# Side-chain chemistry at the interface of a minibinder and a DinB superfamily protein

The chosen site on this DinB superfamily protein from Acidobacteriota posed a problem of mixed chemistry. Its helices presented aromatic, amide and charged side chains beside a largely nonpolar loop, and a 93-residue minibinder had to accommodate them all on one face. All structures and binding effects described here were computed, and none was measured.

Target sequence: MAIRELVLDTHVHLAPMKMLEDLPGVDAVRPPTPLMHSVAGLVAHMDFWQHWFLQRCTGVAVPMATRAADGWPNVTAGGWPAVLARFERGLRQAADLGDDAMALDQPLHPAIQFPAMAAYTRRDALVHIAQHNSHHLGQVVSARQVLGLWPPRAGSWTW

Starting binder: SVEERIKELLRKLLKLLEKVEKTGNWRKYKDEMVEIAREIIKIIAENEITELKYFNINAAAAEFIFLVSQKKPNDKDIMQLVREFKQYIKQIL

Structure prediction before any mutation:
Amino acid sequence: MAIRELVLDTHVHLAPMKMLEDLPGVDAVRPPTPLMHSVAGLVAHMDFWQHWFLQRCTGVAVPMATRAADGWPNVTAGGWPAVLARFERGLRQAADLGDDAMALDQPLHPAIQFPAMAAYTRRDALVHIAQHNSHHLGQVVSARQVLGLWPPRAGSWTW
Amino acid sequence: SVEERIKELLRKLLKLLEKVEKTGNWRKYKDEMVEIAREIIKIIAENEITELKYFNINAAAAEFIFLVSQKKPNDKDIMQLVREFKQYIKQIL
């Protein structure tokens, strides 16, 4: 499976942007009690780490976040369309970086300063993005179901 | 100070981003904006700045350099980033 498919249009679940259809900002920020994170919180979290790894894939030395809360930016109802647009743009950037076969197996420079990731290539970082996004998109499905806002226009897939 | 140097660069970049937003002509200002973006990234890396408020700035700088260097640049994505980058700078200044 190509990196482009993993990040934009996986065969495992509904495409990320289709999962997020039909969701106005007021609904995106609703707390899905008893679940912990709103859809907007989950998307902002995915977007934060996605952009962290994308910077690494382009050779930018990005410091590690020092607090867990740093990876969970606040999102207002009015800010939701911008977060959604940034997340989508990041998906396309990841897909585009994954199309460069010559670069995929090159180690990241500088190396990530976390032992488990120190040997990451571009492929490893992009797969990490895809896998991390798929994990949290599962939470998006649950949050939308709890709120009575599932499925989107594209349908429920298998959920 | 390092922070004052970054803010100086951000003020210069903000003026260019405003011109791009108004005109749509990012190509006219690309080289100057890339130079500033690279300098910001360099300062953050050399001084090991970990403060969250600079994360969005660093990410936007890196993404701008990437997007404008593509063989077939996506104008829509670049203009979206220009608007976001402007907002991030204003939050610091």
């Amino acid at each position: 499976m190509a990196i482009r498919e993993l990040v934009l249009d996986t065969h495992v679940h509904l495409a990320p942007m289709k999962m997020l259809e039909d969701l106005p900002g007021v609904d995106a920020v609703r707390p899905p009690t008893p679940l912990m994170h709103s859809v907007a919180g989950l998307v902002a979290h995915m977007d934060f780490w996605q952009h962290w790894f994308l910077q690494r894939c382009t050779g930018v030395a990005v410091p590690m976040a020092t607090r867990a809360a740093d990876g969970w930016p606040n999102v207002t109802a009015g800010g939701w369309p911008a977060v959604l647009a940034r997340f989508e743009r990041g998906l396309r950037q990841a897909a585009d970086l994954g199309d460069d076969a010559m670069a995929l197996d090159q180690p990241l420079h500088p190396a990530i300063q976390f032992p488990a990731m120190a040997a990451y290539t571009r492929r490893d970082a992009l797969v990490h993005i895809a896998q991390h996004n798929s994990h949290h998109l599962g939470q998006v499905v649950s949050a939308r179901q709890v709120l009575g806002l599932w499925p989107p226009r594209a349908g429920s897939w298998t959920w | 100070s390092v922070e004052e140097r970054i803010k100086e660069l951000l003020r210069k970049l903000l003026k260019l981003l405003e011109k791009v937003e108004k005109t749509g002509n990012w190509r006219k200002y690309k080289d100057e904006m890339v130079e500033i973006a690279r300098e910001i990234i360099k300062i953050i890396a050399e001084n090991e700045i970990t403060e969250l408020k600079y994360f969005n700035i660093n990410a936007a700088a890196a993404e701008f350099i990437f997007l404008v260097s593509q063989k077939k640049p996506n104008d829509k994505d670049i203009m979206q980033l220009v608007r976001e980058f402007k907002q991030y700078i204003k939050q610091i200044l």

Each round modified the working design, the best obtained up to that point. Residues belong to the binder unless identified as the target's.

## 1. Ala59 and Glu63

The first round combined Ala59 to Ser with Glu63 to Met. Ala59 had lain against target Gln55, while Glu63 had hydrogen-bonded to target His51 and formed a salt bridge with target Arg89. The predicted effect was a probable impairment, and the starting design stood.

Ser59 added a hydrogen bond to target Arg86, but Met63 exchanged both polar interactions for contact with target Leu54 and Gln55. The lost charge pair may have outweighed the gain.

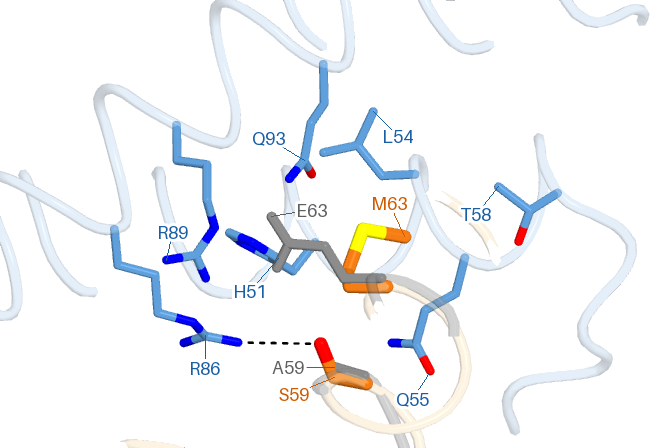
Glu63 to Met and Ala59 to Ser (old side chains gray, new orange), with target residues including His51, Gln55, Arg86 and Arg89 in blue. In every panel, a dashed line is a polar contact in that particular model; a bond that most other predictions lack is treated as absent in the text.

## 2. Leu52 and Phe55

Leu52 to Gly accompanied Phe55 to His, both in the third helix. Leu52 had touched target Phe48 and Asp70, and Phe55 target Phe48, Trp52 and Val62. The pair appeared beneficial to predicted binding and entered the working design.

Gly52 only grazed target Asp70, and His55 retained just target Phe48. Ile44 and Ala45 reached the target loop, while Thr50 and Ala59 lost contacts. Reduced bulk perhaps let the binder settle differently, though neither substitution could be credited alone.

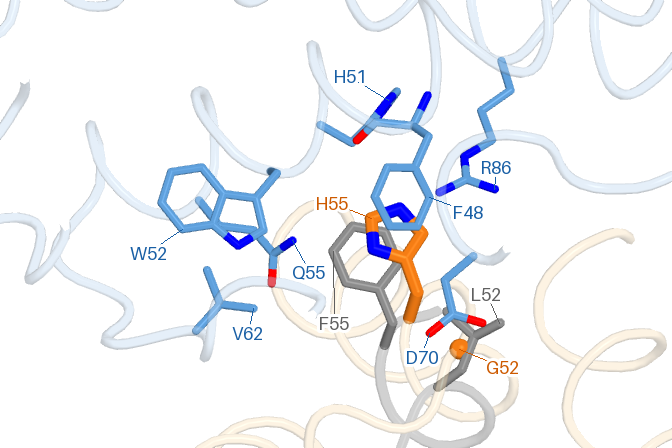
Phe55 to His and Leu52 to Gly, with target Phe48, Trp52, Val62 and Asp70.

## 3. Glu48 and Gly52

Glu48 to Gly was paired with Gly52 to Pro. The old residues had only brushed target Pro63 and Asp70, respectively. With these substitutions, the model gave looser binding, and neither was kept.

Gly48 made no lasting contact, Pro52 remained marginal, and Thr50 replaced Ile44 against target Pro63. These small shifts explained little; altered backbone flexibility was one possible cause.

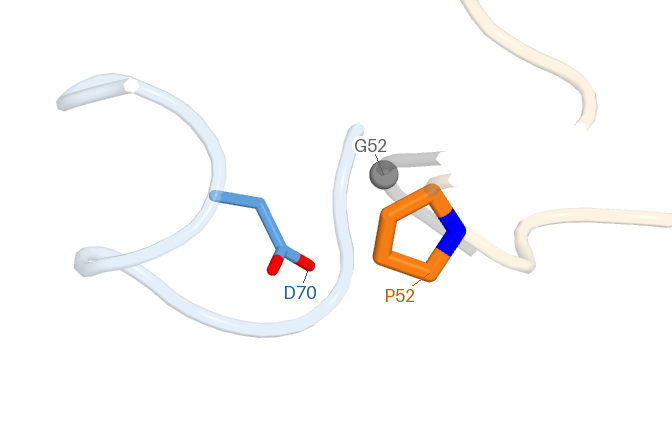
Gly52 to Pro, with target Asp70.

## 4. Gly52 and Phe66

This round introduced Gly52 to Lys and Phe66 to Thr. Gly52 had skimmed target Asp70, and Phe66 had rested on target Gln93 and Leu97. The computed result was a probable large impairment, and the pair was discarded.

Lys52 formed a salt bridge with target Asp70 but approached the like-charged target Arg67. Thr66 lost the ring's contacts, and Asn56 its hydrogen bond to target Arg86. Repulsion and lost aromatic surface could both have contributed.

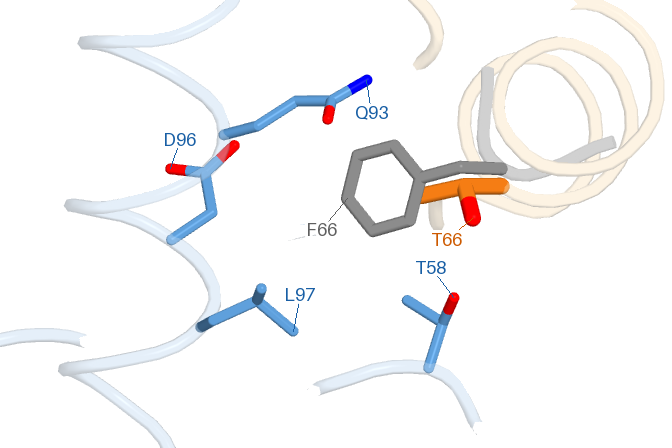
Phe66 to Thr, with target Thr58, Gln93, Asp96 and Leu97.

## 5. Ile41 and Phe66

Ile41 to Gln was tested with Phe66 to Tyr. Ile41 had contacted target Val60, and Phe66 target Gln93 and Leu97. The substitutions appeared favorable to modelled binding, and both were carried forward.

Gln41 still met target Val60. Tyr66 stayed against target Gln93 and hydrogen-bonded to target Asp96, while Glu63 gained packing against target Arg89. Pairing a hydroxyl with a carboxylate plausibly helped, although its share was not isolated.

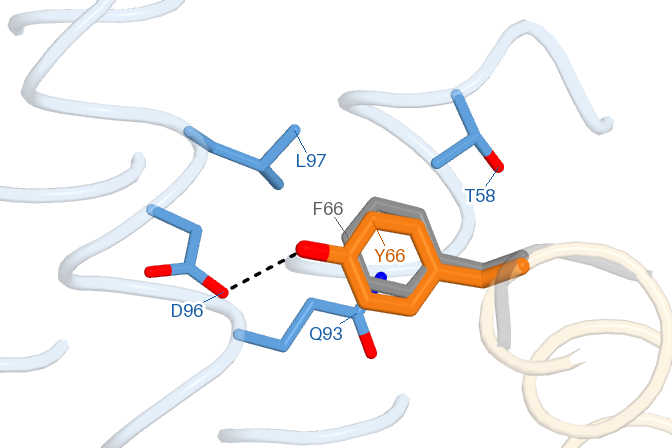
Phe66 to Tyr, with target Gln93, Asp96 and Leu97.

## 6. Asn58

The single substitution Asn58 to Thr altered a residue hydrogen-bonded to target Gln55. Tighter binding was predicted, and Thr58 joined the working design.

Threonine preserved that bond, and the Gly52 backbone gained one to target Asp70. A shorter, hydroxyl-bearing side chain may have allowed the helix to seat better.

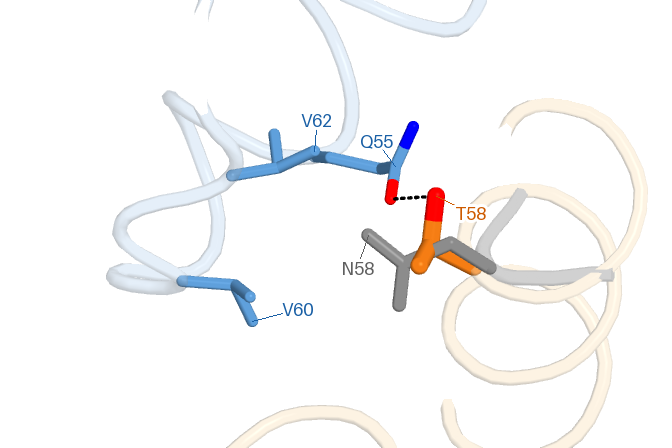
Asn58 to Thr, with target Gln55, Val60 and Val62.

## 7. Leu81

Leu81 to Glu changed a fourth-helix residue at the fringe of target Arg89. The calculation indicated a probable severe impairment, so leucine remained.

Glu81 did form a salt bridge with that arginine, and the contacts therefore did not explain the result. Another carboxylate may have crowded the acidic residues already there, or leucine may have supported the binder's fold.

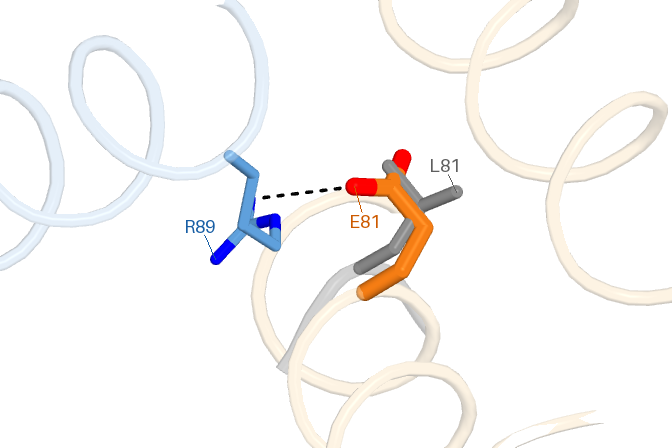
Leu81 to Glu, with target Arg89.

## 8. Ala62

Ala62, which lay against target Gln55, was changed to Ser. This appeared inconsequential for predicted binding and was not adopted.

Ser62 kept the same contact, and Tyr66 added packing against target Asp96. The new hydroxyl found no hydrogen-bond partner on the target and presumably offered little.

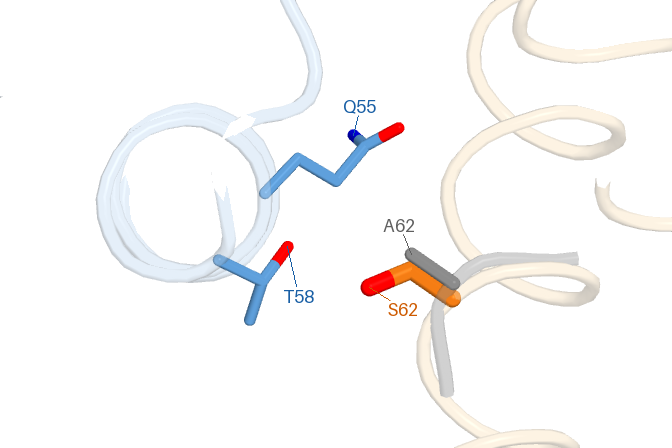
Ala62 to Ser, with target Gln55 and Thr58.

## 9. Glu63

Glu63 to Met was now made alone, replacing a residue that lay along target Arg89 and paired with its charge. Much looser binding was computed, and glutamate was retained.

Met63 touched target Arg89 and Gln93 but could form no salt bridge, and Asp77 lost its contact with the arginine. Nonpolar contact apparently could not replace the charge.

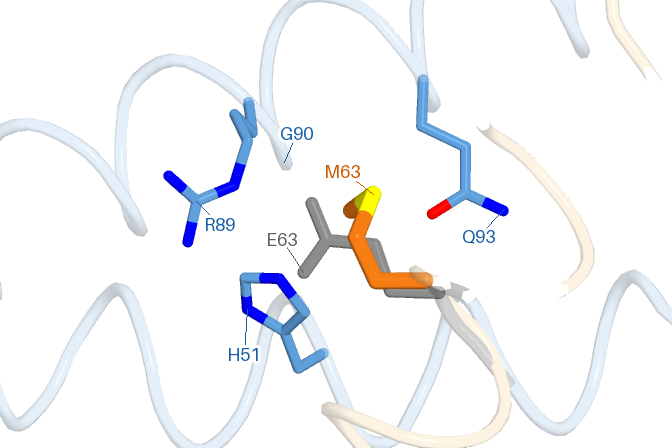
Glu63 to Met, with target His51, Arg89 and Gln93.

## 10. Thr58 and Gln80

Thr58 to Ser was combined with Gln80 to Ser. The old residues had hydrogen-bonded to target Gln55 and Arg89, respectively. The prediction was a probable impairment, leaving the working design unchanged.

Both serines maintained those bonds, but the Gly52 backbone lost its bond to target Asp70. Shortening the side chains may have shifted the binder.

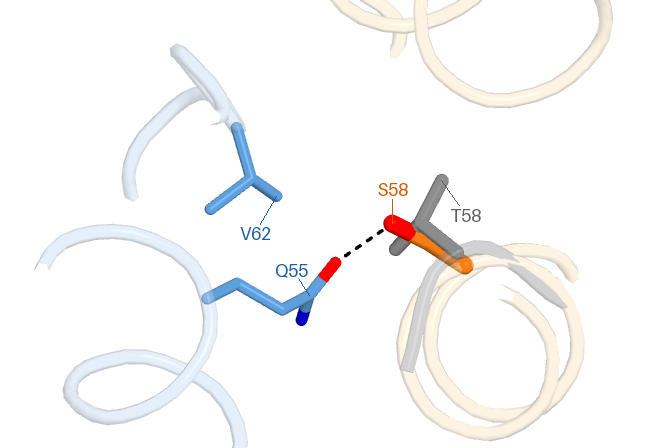
Thr58 to Ser, with target Gln55 and Val62.

## 11. His55 and Ala62

His55 to Ser and Ala62 to Gly trimmed residues touching target Phe48 and Gln55, respectively. Together they appeared detrimental to modelled binding and were set aside.

Ser55 scarcely reached target Phe48, Gly62 had no persistent contact, and the Gly52 hydrogen bond disappeared. Lost packing was a likely cause, perhaps compounded by glycine's poor helix propensity.

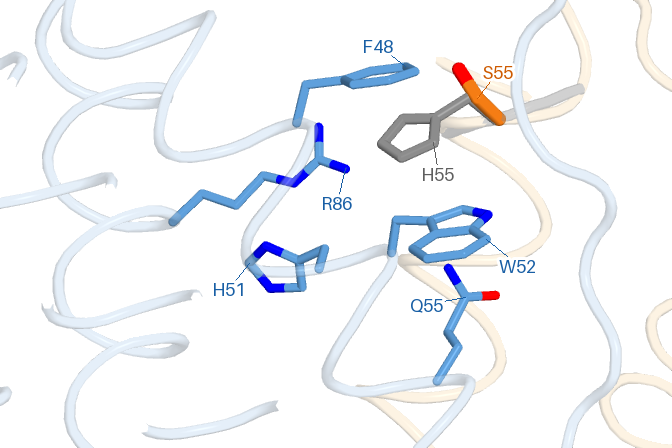
His55 to Ser, with target Phe48, His51 and Trp52.

## 12. Thr58

Thr58 to Ser was repeated alone, at the position hydrogen-bonded to target Gln55. Predicted binding held steady, and threonine stayed.

Serine made the same bond, suggesting that the hydroxyl mattered more than the methyl group. The loss in round 10 thus pointed to Gln80 to Ser, alone or in combination.

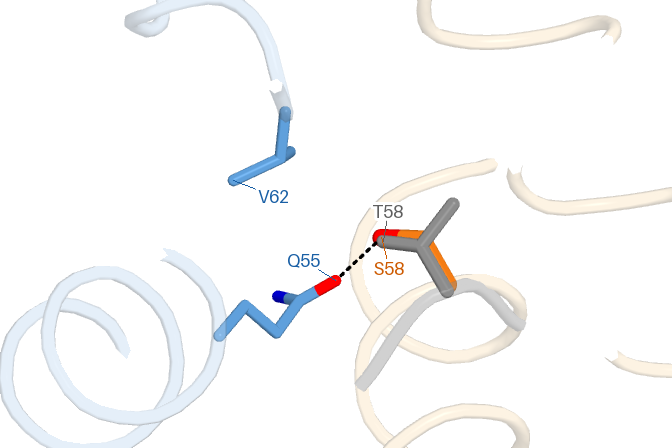
Thr58 to Ser, with target Gln55 and Val62.

## 13. Glu63 and Tyr88

Glu63 to Met was joined by Tyr88 to Leu. Glu63 had paired with target Arg89, and Tyr88 had hydrogen-bonded to target Arg86. The model indicated a probable large impairment, and both were rejected.

Met63 again lacked the salt bridge, and Leu88 made no stable contact. Gly52 and Asn56 lost hydrogen bonds, although Glu84 gained a salt bridge to target Arg86. Because Met63 alone had been very costly, the effect of Leu88 remained uncertain.

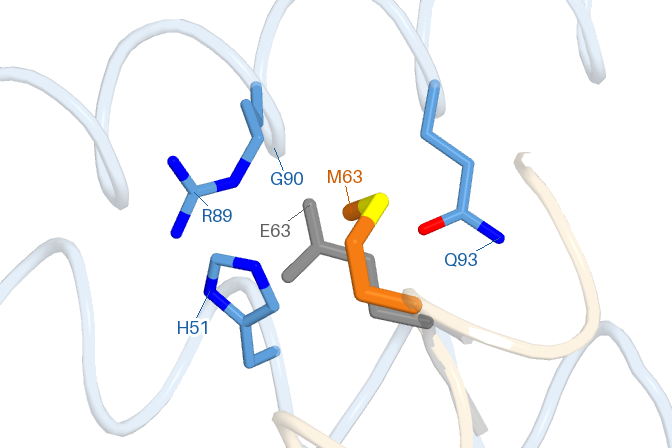
Glu63 to Met, with target His51, Arg89 and Gln93.

## 14. Thr50

Thr50 to Ala altered a loop residue resting against target Pro63 and Thr66. It appeared neutral for computed binding and was not retained.

Ala50 made only glancing contacts, with target Pro63 through Thr66 and Asp70. Threonine's closer fit seemingly contributed little.

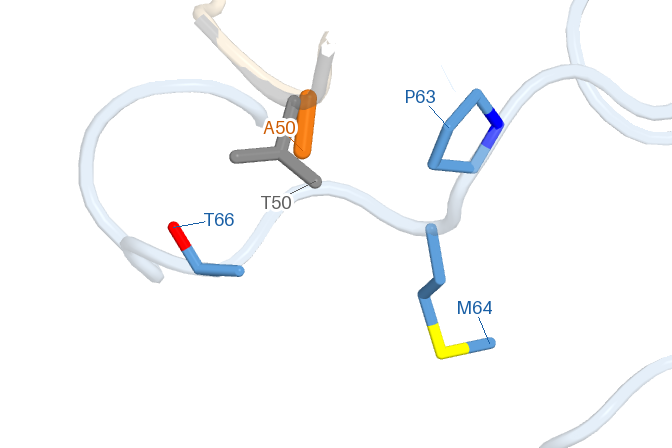
Thr50 to Ala, with target Pro63, Met64 and Thr66.

## 15. Ala59 and Asp75

Ala59 to Ser was paired with Asp75 to Lys. Ala59 had touched target His51 and bonded through its backbone to target Gln55, whereas Asp75 had no regular contact. Binding was predicted to stay level, and the working design stood.

Ser59 kept the histidine contact but lost the backbone bond, and Lys75 remained unengaged. Both changes seemed tolerated, consistent with Met63 having caused the loss in round 1.

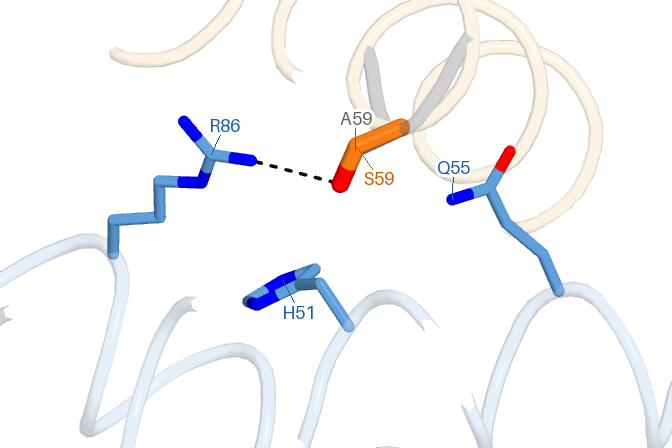
Ala59 to Ser, with target His51, Gln55 and Arg86.

## 16. Gly52

Gly52 to Ser added a side chain where the backbone had hydrogen-bonded to target Asp70. The computed result was probably no net change, and glycine was kept.

Ser52 both touched and hydrogen-bonded to the aspartate, so one polar interaction may simply have replaced another.

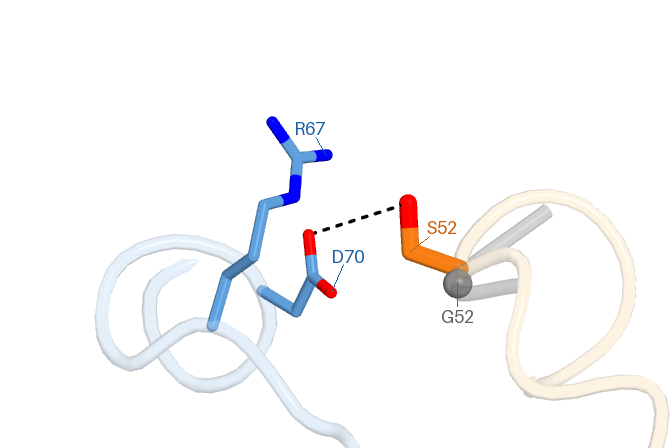
Gly52 to Ser, with target Arg67 and Asp70.

## 17. Tyr66 and Glu84

Tyr66 to Glu accompanied Glu84 to Ala. Tyr66 had engaged target Gln93 and Asp96, and Glu84 had formed a salt bridge with target Arg89. The pair appeared strongly detrimental to predicted binding and was discarded.

Glu66 still touched target Gln93, but the bond to target Asp96, the Glu84 salt bridge and the Gly52 hydrogen bond were all lost. Placing a carboxylate near target Asp96 may have added repulsion; the contributions could not be separated.

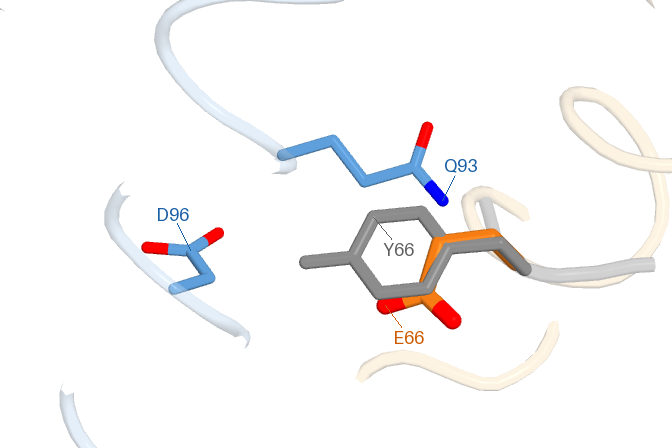
Tyr66 to Glu, with target Gln93 and Asp96.

## The resulting design and the requirements of the site

The best design emerged from round 6 and carried Ile41 to Gln, Leu52 to Gly, Phe55 to His, Asn58 to Thr and Phe66 to Tyr. It was predicted to bind far better than the starting design, with a confidently modelled interface.

Final binder: SVEERIKELLRKLLKLLEKVEKTGNWRKYKDEMVEIAREIQKIIAENEITEGKYHNITAAAAEFIYLVSQKKPNDKDIMQLVREFKQYIKQIL

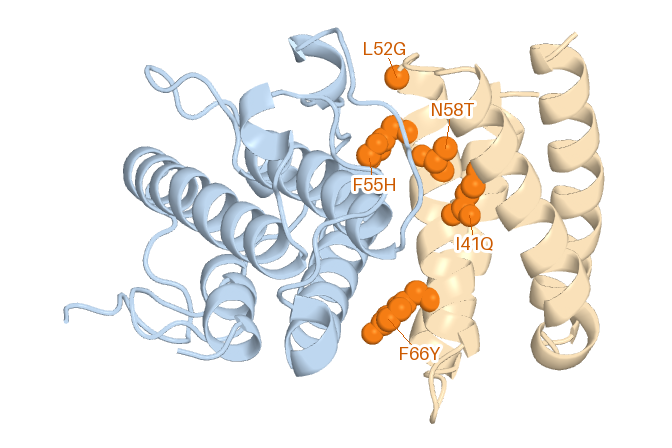
The final complex, with the target pale blue, the binder pale orange and side chains differing from the start as orange spheres.

The predictions favored a polar network around the target's arginines. Glu63 and Glu84 paired with target Arg89, supported by Gln80; Asp77 paired with target Arg92; and Asn56 and Tyr88 hydrogen-bonded to target Arg86. The evidence was clearest for an acidic side chain at position 63.

Along the third helix, they favored glycine or serine at 52 beside target Asp70, histidine at 55 against target Phe48, a small hydroxyl-bearing residue at 58 for target Gln55, alanine or serine at 59 and 62, and tyrosine at 66 for target Gln93 and Asp96. Gln41, Ala45 and Thr50 covered the target loop, with position 50 tolerating alanine.

The predictions most clearly disfavored methionine at 63 and glutamate at 81, despite the latter's added salt bridge. On the weaker evidence of paired substitutions, they also argued against proline or lysine at 52, removing the ring at 66, trimming 55 and 62 together, and shortening Gln80 or Glu84.